Engineer: What surface does this minibinder cover, and on which protein?

Analyst: It covers a largely hydrophobic face of beta strands, the polar loops around it and the C-terminal tail of MoaD, a molybdopterin synthase subunit from Actinomycetes. All structures here, and all verdicts on whether binding rises, falls or holds, are computed rather than measured.

Engineer: The target sequence is: MPKIFVPTIMRKHTANQSAVEVAGSTVSEAIDNLLVSYPTVGELLRGSDGRLRAYLNVFVNGDDIRGLDGEQTGLTEKDEVLVLPAMAGG

The 89-residue starting binder is: LYEEIARLARRLAELIGISLREVARYARTGEYVEGVPSAILNVLAAAYRAARKHGAGLSEEEIFSRVDAPPRLLLEILEKMVRRAERRQ

Modelled complex:
Amino acid sequence: MPKIFVPTIMRKHTANQSAVEVAGSTVSEAIDNLLVSYPTVGELLRGSDGRLRAYLNVFVNGDDIRGLDGEQTGLTEKDEVLVLPAMAGG
Amino acid sequence: LYEEIARLARRLAELIGISLREVARYARTGEYVEGVPSAILNVLAAAYRAARKHGAGLSEEEIFSRVDAPPRLLLEILEKMVRRAERRQ
């Protein structure tokens, strides 16, 4: 399963785990499955429009998804997804 | 590991034309550096913090628990960002 690395501020919502293995064939699907397991992290990840919050930078295996297919970027079982936030308040 | 992270962070800052003081200020305040993509600023800030914690004598476990990205992933991201910036020279 792909592994999602969450930033420090989110870890209290993921049972104090810095990384969570989740199913998903895209970034969007993997985040949705993360939110099924840890619903309270959703407010930190998605805005009211259902999209990833603009102040988050998401990388797949070190590549910014804005340079790939965005949230529809494909994932394999060994992929590593990093969620990196802007500094407090941005 | 941390020495290389610091080296690549310095190289990236040089290539994009910002100072380490601007990175430290962003890491402390969250104020954007105009003309610099947020992804670069966030990676540089995470690298800056990891290097400082390493220099303060924290173990890798302590650093990982306090840094927004694992040091191995920071290194990988920095390597890719530096390569891209160098290709535009």

What does Lys80→Tyr do in the binder's helix 5?

Analyst: Computed binding goes down sharply. Lys80 hydrogen-bonds to the backbone of target Asn61, rests against Gly62 and forms a salt bridge with Asp63. Tyrosine cannot supply that charge, a plausible cause, but the variant has no reliable pose to inspect.

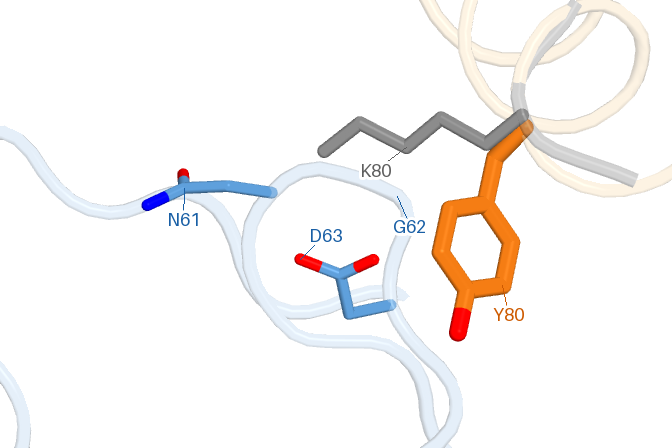
Lys80→Tyr is overlaid on the earlier pose, with the old side chain gray, the new one orange and target Asn61, Gly62 and Asp63 blue. Dashes in these pictures mark polar contacts in a single prediction; a bond that most other predictions lack is treated as absent in the text.

Engineer: And Glu76→Arg, in the same helix?

Analyst: The predicted effect is neutral. Glutamate sits near the like-charged target Glu80, whereas arginine lies against target Gly62. Removing the apparent repulsion brings no gain, so the starting design remains the running best.

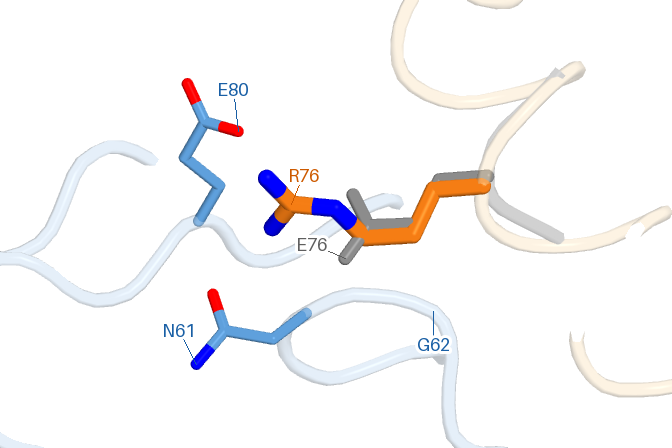
Glu76→Arg is shown with target Asn61, Gly62 and Glu80.

Engineer: What about Leu73→Ile, one turn earlier?

Analyst: It is predicted to be tolerated, without benefit, and is not kept. Isoleucine retains the contact with target Phe5 and adds Leu82. Either hydrophobic shape seems to suit this patch.

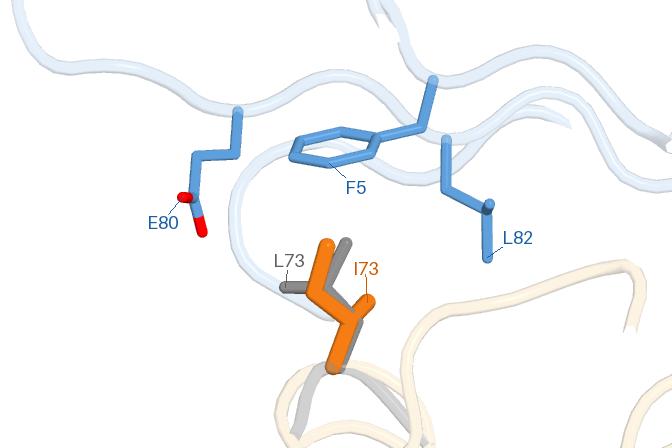
Leu73→Ile appears beside target Phe5, Glu80 and Leu82.

Engineer: How does Glu76→Thr fare?

Analyst: Computed binding holds level, so glutamate stays. Threonine removes the charge and only grazes target Asn61 and Gly62, while binder Arg84 loses its salt bridge to target Asp63. Position 76 appears permissive.

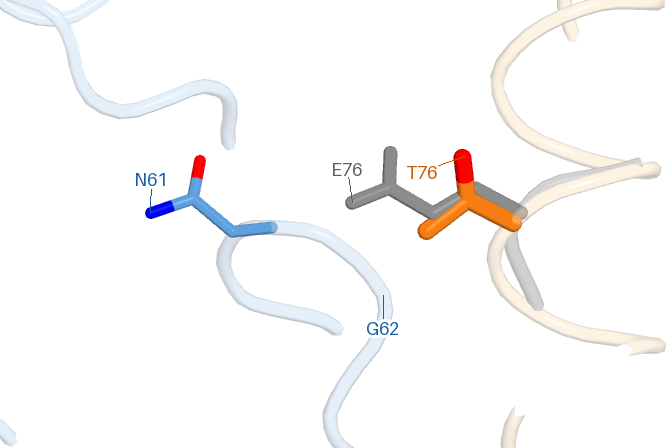
Glu76→Thr is drawn with target Asn61 and Gly62.

Engineer: What happens with Ala46→Gln in helix 3?

Analyst: This variant is predicted to bind much more tightly and becomes the running best. Alanine scarcely reaches target Leu84, while the longer glutamine packs against it, probably filling spare room. Binder Phe64 also gains contacts with target Phe5 and Arg11. Backbone hydrogen bonds to that arginine shift from binder Ser65 and Val67 to Asp68, and binder Asn42 leaves target Leu84, so the benefit may not be purely local.

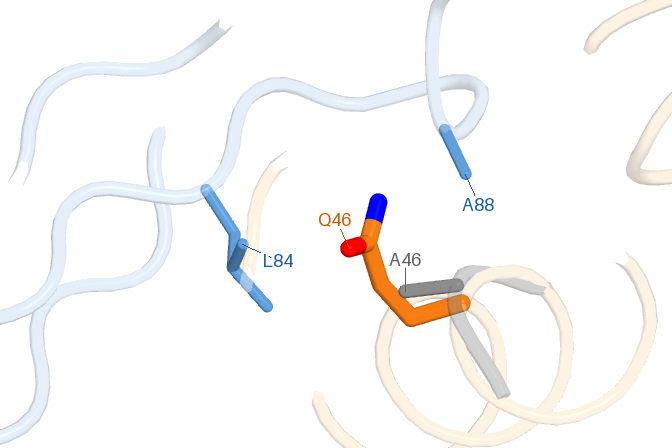
Ala46→Gln is shown with target Leu84 and Ala88.

Engineer: On that background, what does Ile77→Thr do in helix 5?

Analyst: The predicted effect is positive, and the mutation is carried forward. Both side chains touch target Phe59 and Gly62, but a smaller, more polar one may fit better where strand meets loop. Binder Ala39 gains target Phe59, and binder Leu73 trades target Glu80 for Asn61 and Leu82.

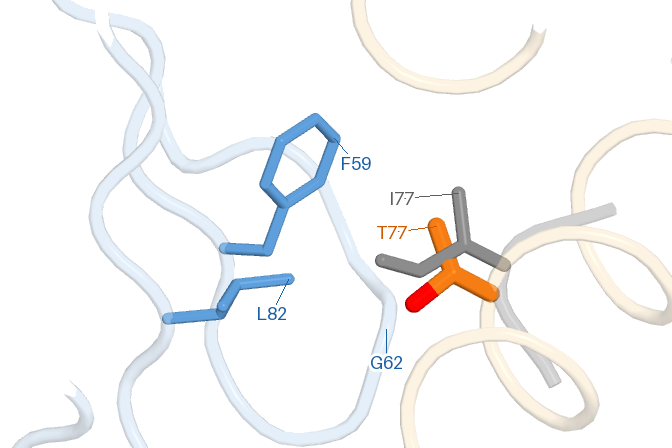
Ile77→Thr appears with target Phe59, Gly62 and Leu82.

Engineer: What about Ser38→Glu in helix 3 together with Arg72→Pro in helix 5?

Analyst: The pair is predicted to be severely damaging and is dropped. Serine's hydrogen bond to target Asn57 gives way to glutamate lying against Ala86. Arg72 only brushes target Glu80 in the running best, and proline makes no lasting contact. Binder Phe64 also loses its packing against target Phe5 and Arg11. The missing bond or proline's rigid backbone could be responsible, but the two mutations cannot be separated.

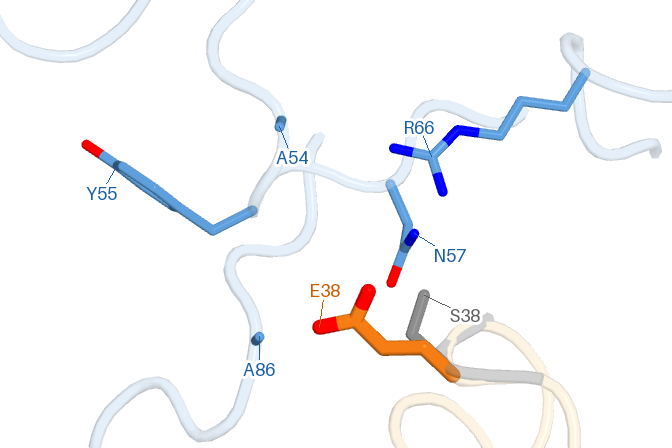
Ser38→Glu is drawn with target residues including Tyr55, Asn57 and Ala86.

Engineer: And Ser65→Asp in helix 4?

Analyst: Computed binding goes down, so serine stays. Both residues merely skim target Thr8 and Arg11, and the contacts do not explain the loss.

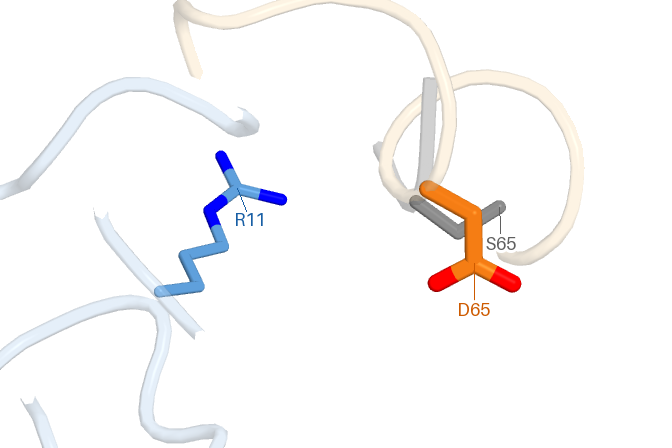
Ser65→Asp is shown beside target Arg11.

Engineer: How about Leu1→Pro at the N-terminus with Asn42→Thr in helix 3?

Analyst: Together they are predicted to be advantageous, and both enter the running best. Threonine keeps asparagine's hydrogen bond to target Asn57 and adds packing against Leu84, as suits a side chain with both a hydroxyl and a methyl group. The backbone of binder Ala39 also bonds to Asn57. Neither residue at position 1 holds a target contact, so Thr42 is the likelier contributor, though no variant isolates it.

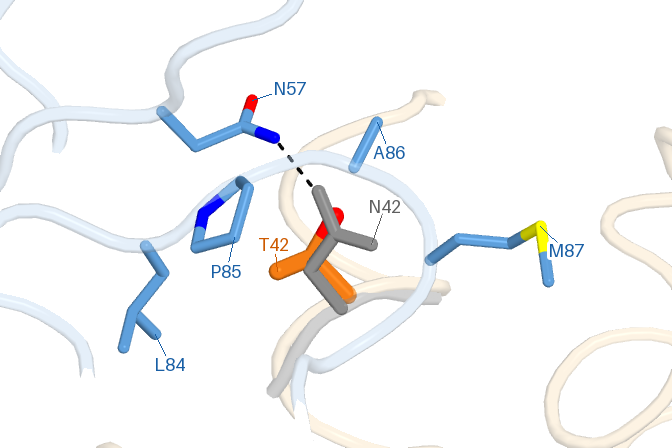
Asn42→Thr appears with target Asn57 and Leu84 through Met87.

Engineer: What comes of Asp68→Ser, in the loop before helix 5, with Thr77→Arg?

Analyst: The predicted effect is strongly negative, and neither is kept. The variant cannot be placed on the target with confidence. Asp68 normally touches target Pro7 and hydrogen-bonds to Thr8 and, through its own backbone, Arg11. Serine may be too short to maintain that network, or arginine too bulky for Thr77's place against target Phe59 and Gly62.

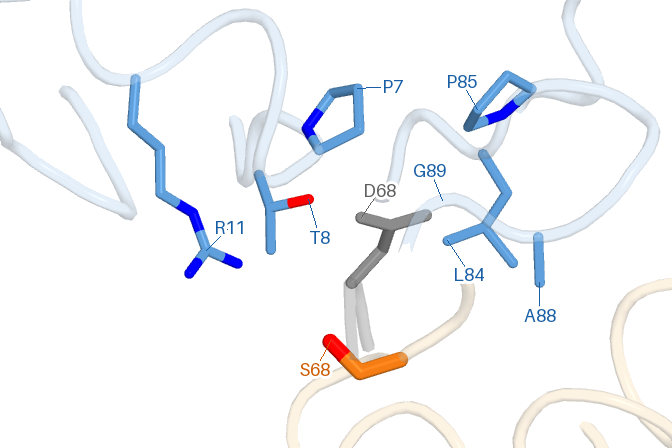
Asp68→Ser is overlaid on the earlier pose, with target residues including Pro7, Thr8 and Arg11.

Engineer: What does Val43→Met do in helix 3?

Analyst: The variant is predicted to bind more weakly, so valine stays. Both residues meet target Phe59, and binder Ala39 even gains target Asp64. The contacts give no clear reason, although compact valine may sit better against the ring.

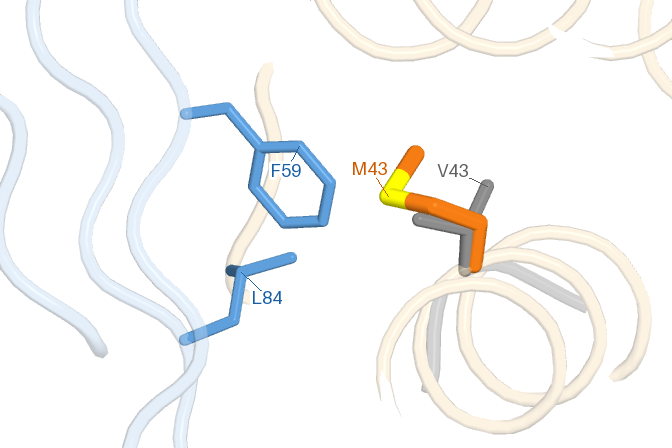
Val43→Met is drawn with target Phe59 and Leu84.

Engineer: And Arg49→Gln, further along that helix?

Analyst: Computed binding is essentially unchanged, and the running best stands. Arginine touches the target's terminal Gly90, while glutamine finds no stable partner. That tail contact seems dispensable.

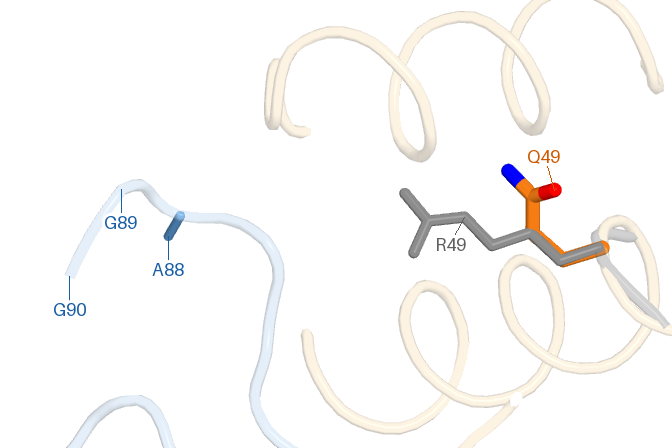
Arg49→Gln is shown with target Ala88, Gly89 and Gly90.

Engineer: What about Arg66→Thr in the binder's helix 4?

Analyst: It is predicted to be highly damaging and is discarded. Arginine only grazes target Thr8, Gly89 and Gly90. Threonine settles against Thr8, but binder Phe64 loses its backbone hydrogen bond to target Arg11 and its packing against Arg11 and Ser18. Binder Arg66 may therefore help position helix 4.

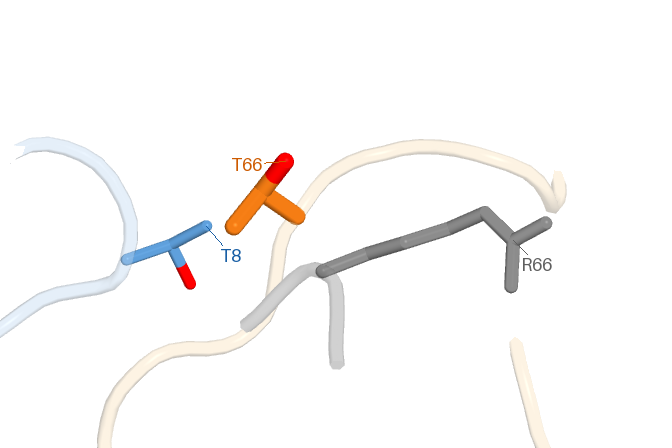
Arg66→Thr appears beside target Thr8.

Engineer: How does Gln46→Ala fare when combined with Glu76→Lys?

Analyst: Computed binding goes down, and both are left behind. Lysine keeps the contact with target Asn61 and forms a salt bridge with Glu80. However, alanine gives up target Leu84, and binder Phe64 detaches from target Arg11 and Ser18. Given the earlier single mutations at these positions, losing Gln46 is the likelier cause.

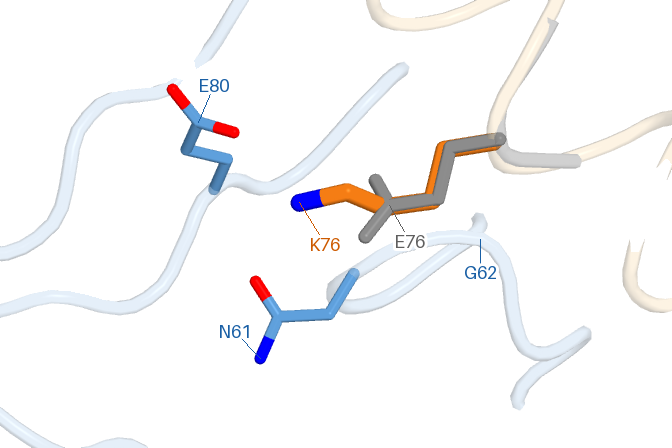
Glu76→Lys is drawn with target Asn61, Gly62 and Glu80.

Engineer: What does the binder mutation Arg66→Glu do?

Analyst: This variant is predicted to bind far more weakly, so arginine remains. Like threonine, glutamate turns a glancing contact with target Thr8 into packing, while binder Phe64 loses target Arg11 and Ser18. Since neutral and acidic replacements behave alike, the loss of arginine probably matters more than the added negative charge.

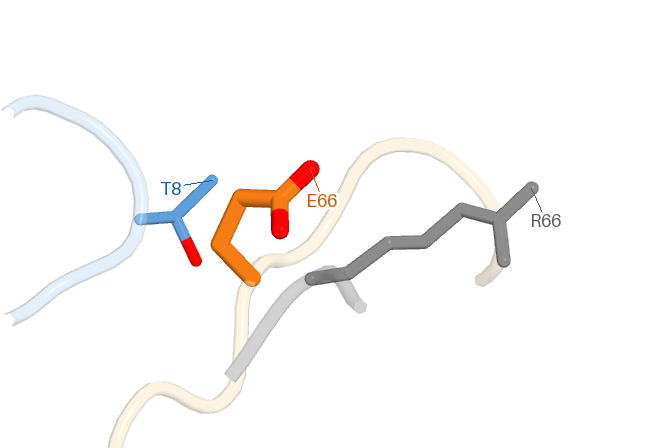
Arg66→Glu is shown next to target Thr8.

Engineer: And Gln46→Glu with Val67→Gln, in the loop after helix 4?

Analyst: The predicted effect is negative, and the pair is not adopted. Valine hardly reaches target Thr8 and Arg11, whereas Gln67 hydrogen-bonds to the backbones of target Thr8 and Pro85 and touches Leu84. Yet Glu46 loses glutamine's contact with Leu84, and binder Phe64 again lets go of target Arg11 and Ser18. A charge may be unwelcome beside leucine, or the new loop contacts may displace helix 4.

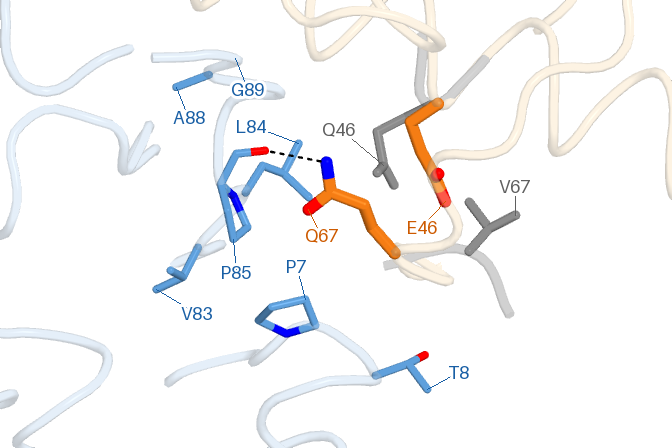
Val67→Gln and Gln46→Glu appear with target residues including Thr8, Leu84 and Pro85.

Engineer: Which design is best overall?

Analyst: The one carrying Leu1→Pro, Asn42→Thr, Ala46→Gln and Ile77→Thr. It is predicted to bind much more tightly than the start, with a confidently modelled interface.

Its sequence is: PYEEIARLARRLAELIGISLREVARYARTGEYVEGVPSAILTVLAQAYRAARKHGAGLSEEEIFSRVDAPPRLLLETLEKMVRRAERRQ

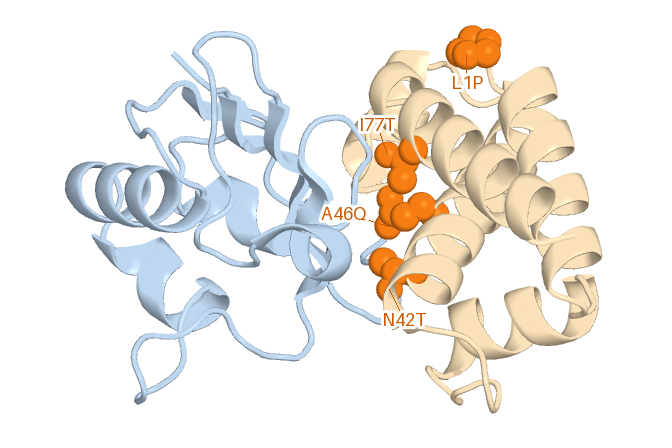
The final complex shows the target in pale blue and the binder in pale orange, with the mutated side chains as orange spheres.

Engineer: So what does this target want from a binder?

Analyst: Over the strands, the predictions favor compact side chains, binder Val43 and Thr77, against target Phe59, and a hydrophobic leucine or isoleucine at 73 against target Phe5 and Leu82. They favor neutral Gln46 reaching target Leu84, with the small hydroxyl residues Ser38 and Thr42 bonding to target Asn57.

At the edges, they favor keeping binder Lys80 paired with target Asp63, binder Asp68 bonded to target Thr8, and binder Phe64 against target Arg11 and Ser18, apparently supported by binder Arg66. Binder positions 49 and 76 look more forgiving.

They argue against tyrosine at 80, methionine at 43, aspartate at 65 and threonine or glutamate at 66. They also disfavor new contacts that come at the expense of binder Phe64, since every variant that loses its hold on target Arg11 is predicted to bind more weakly.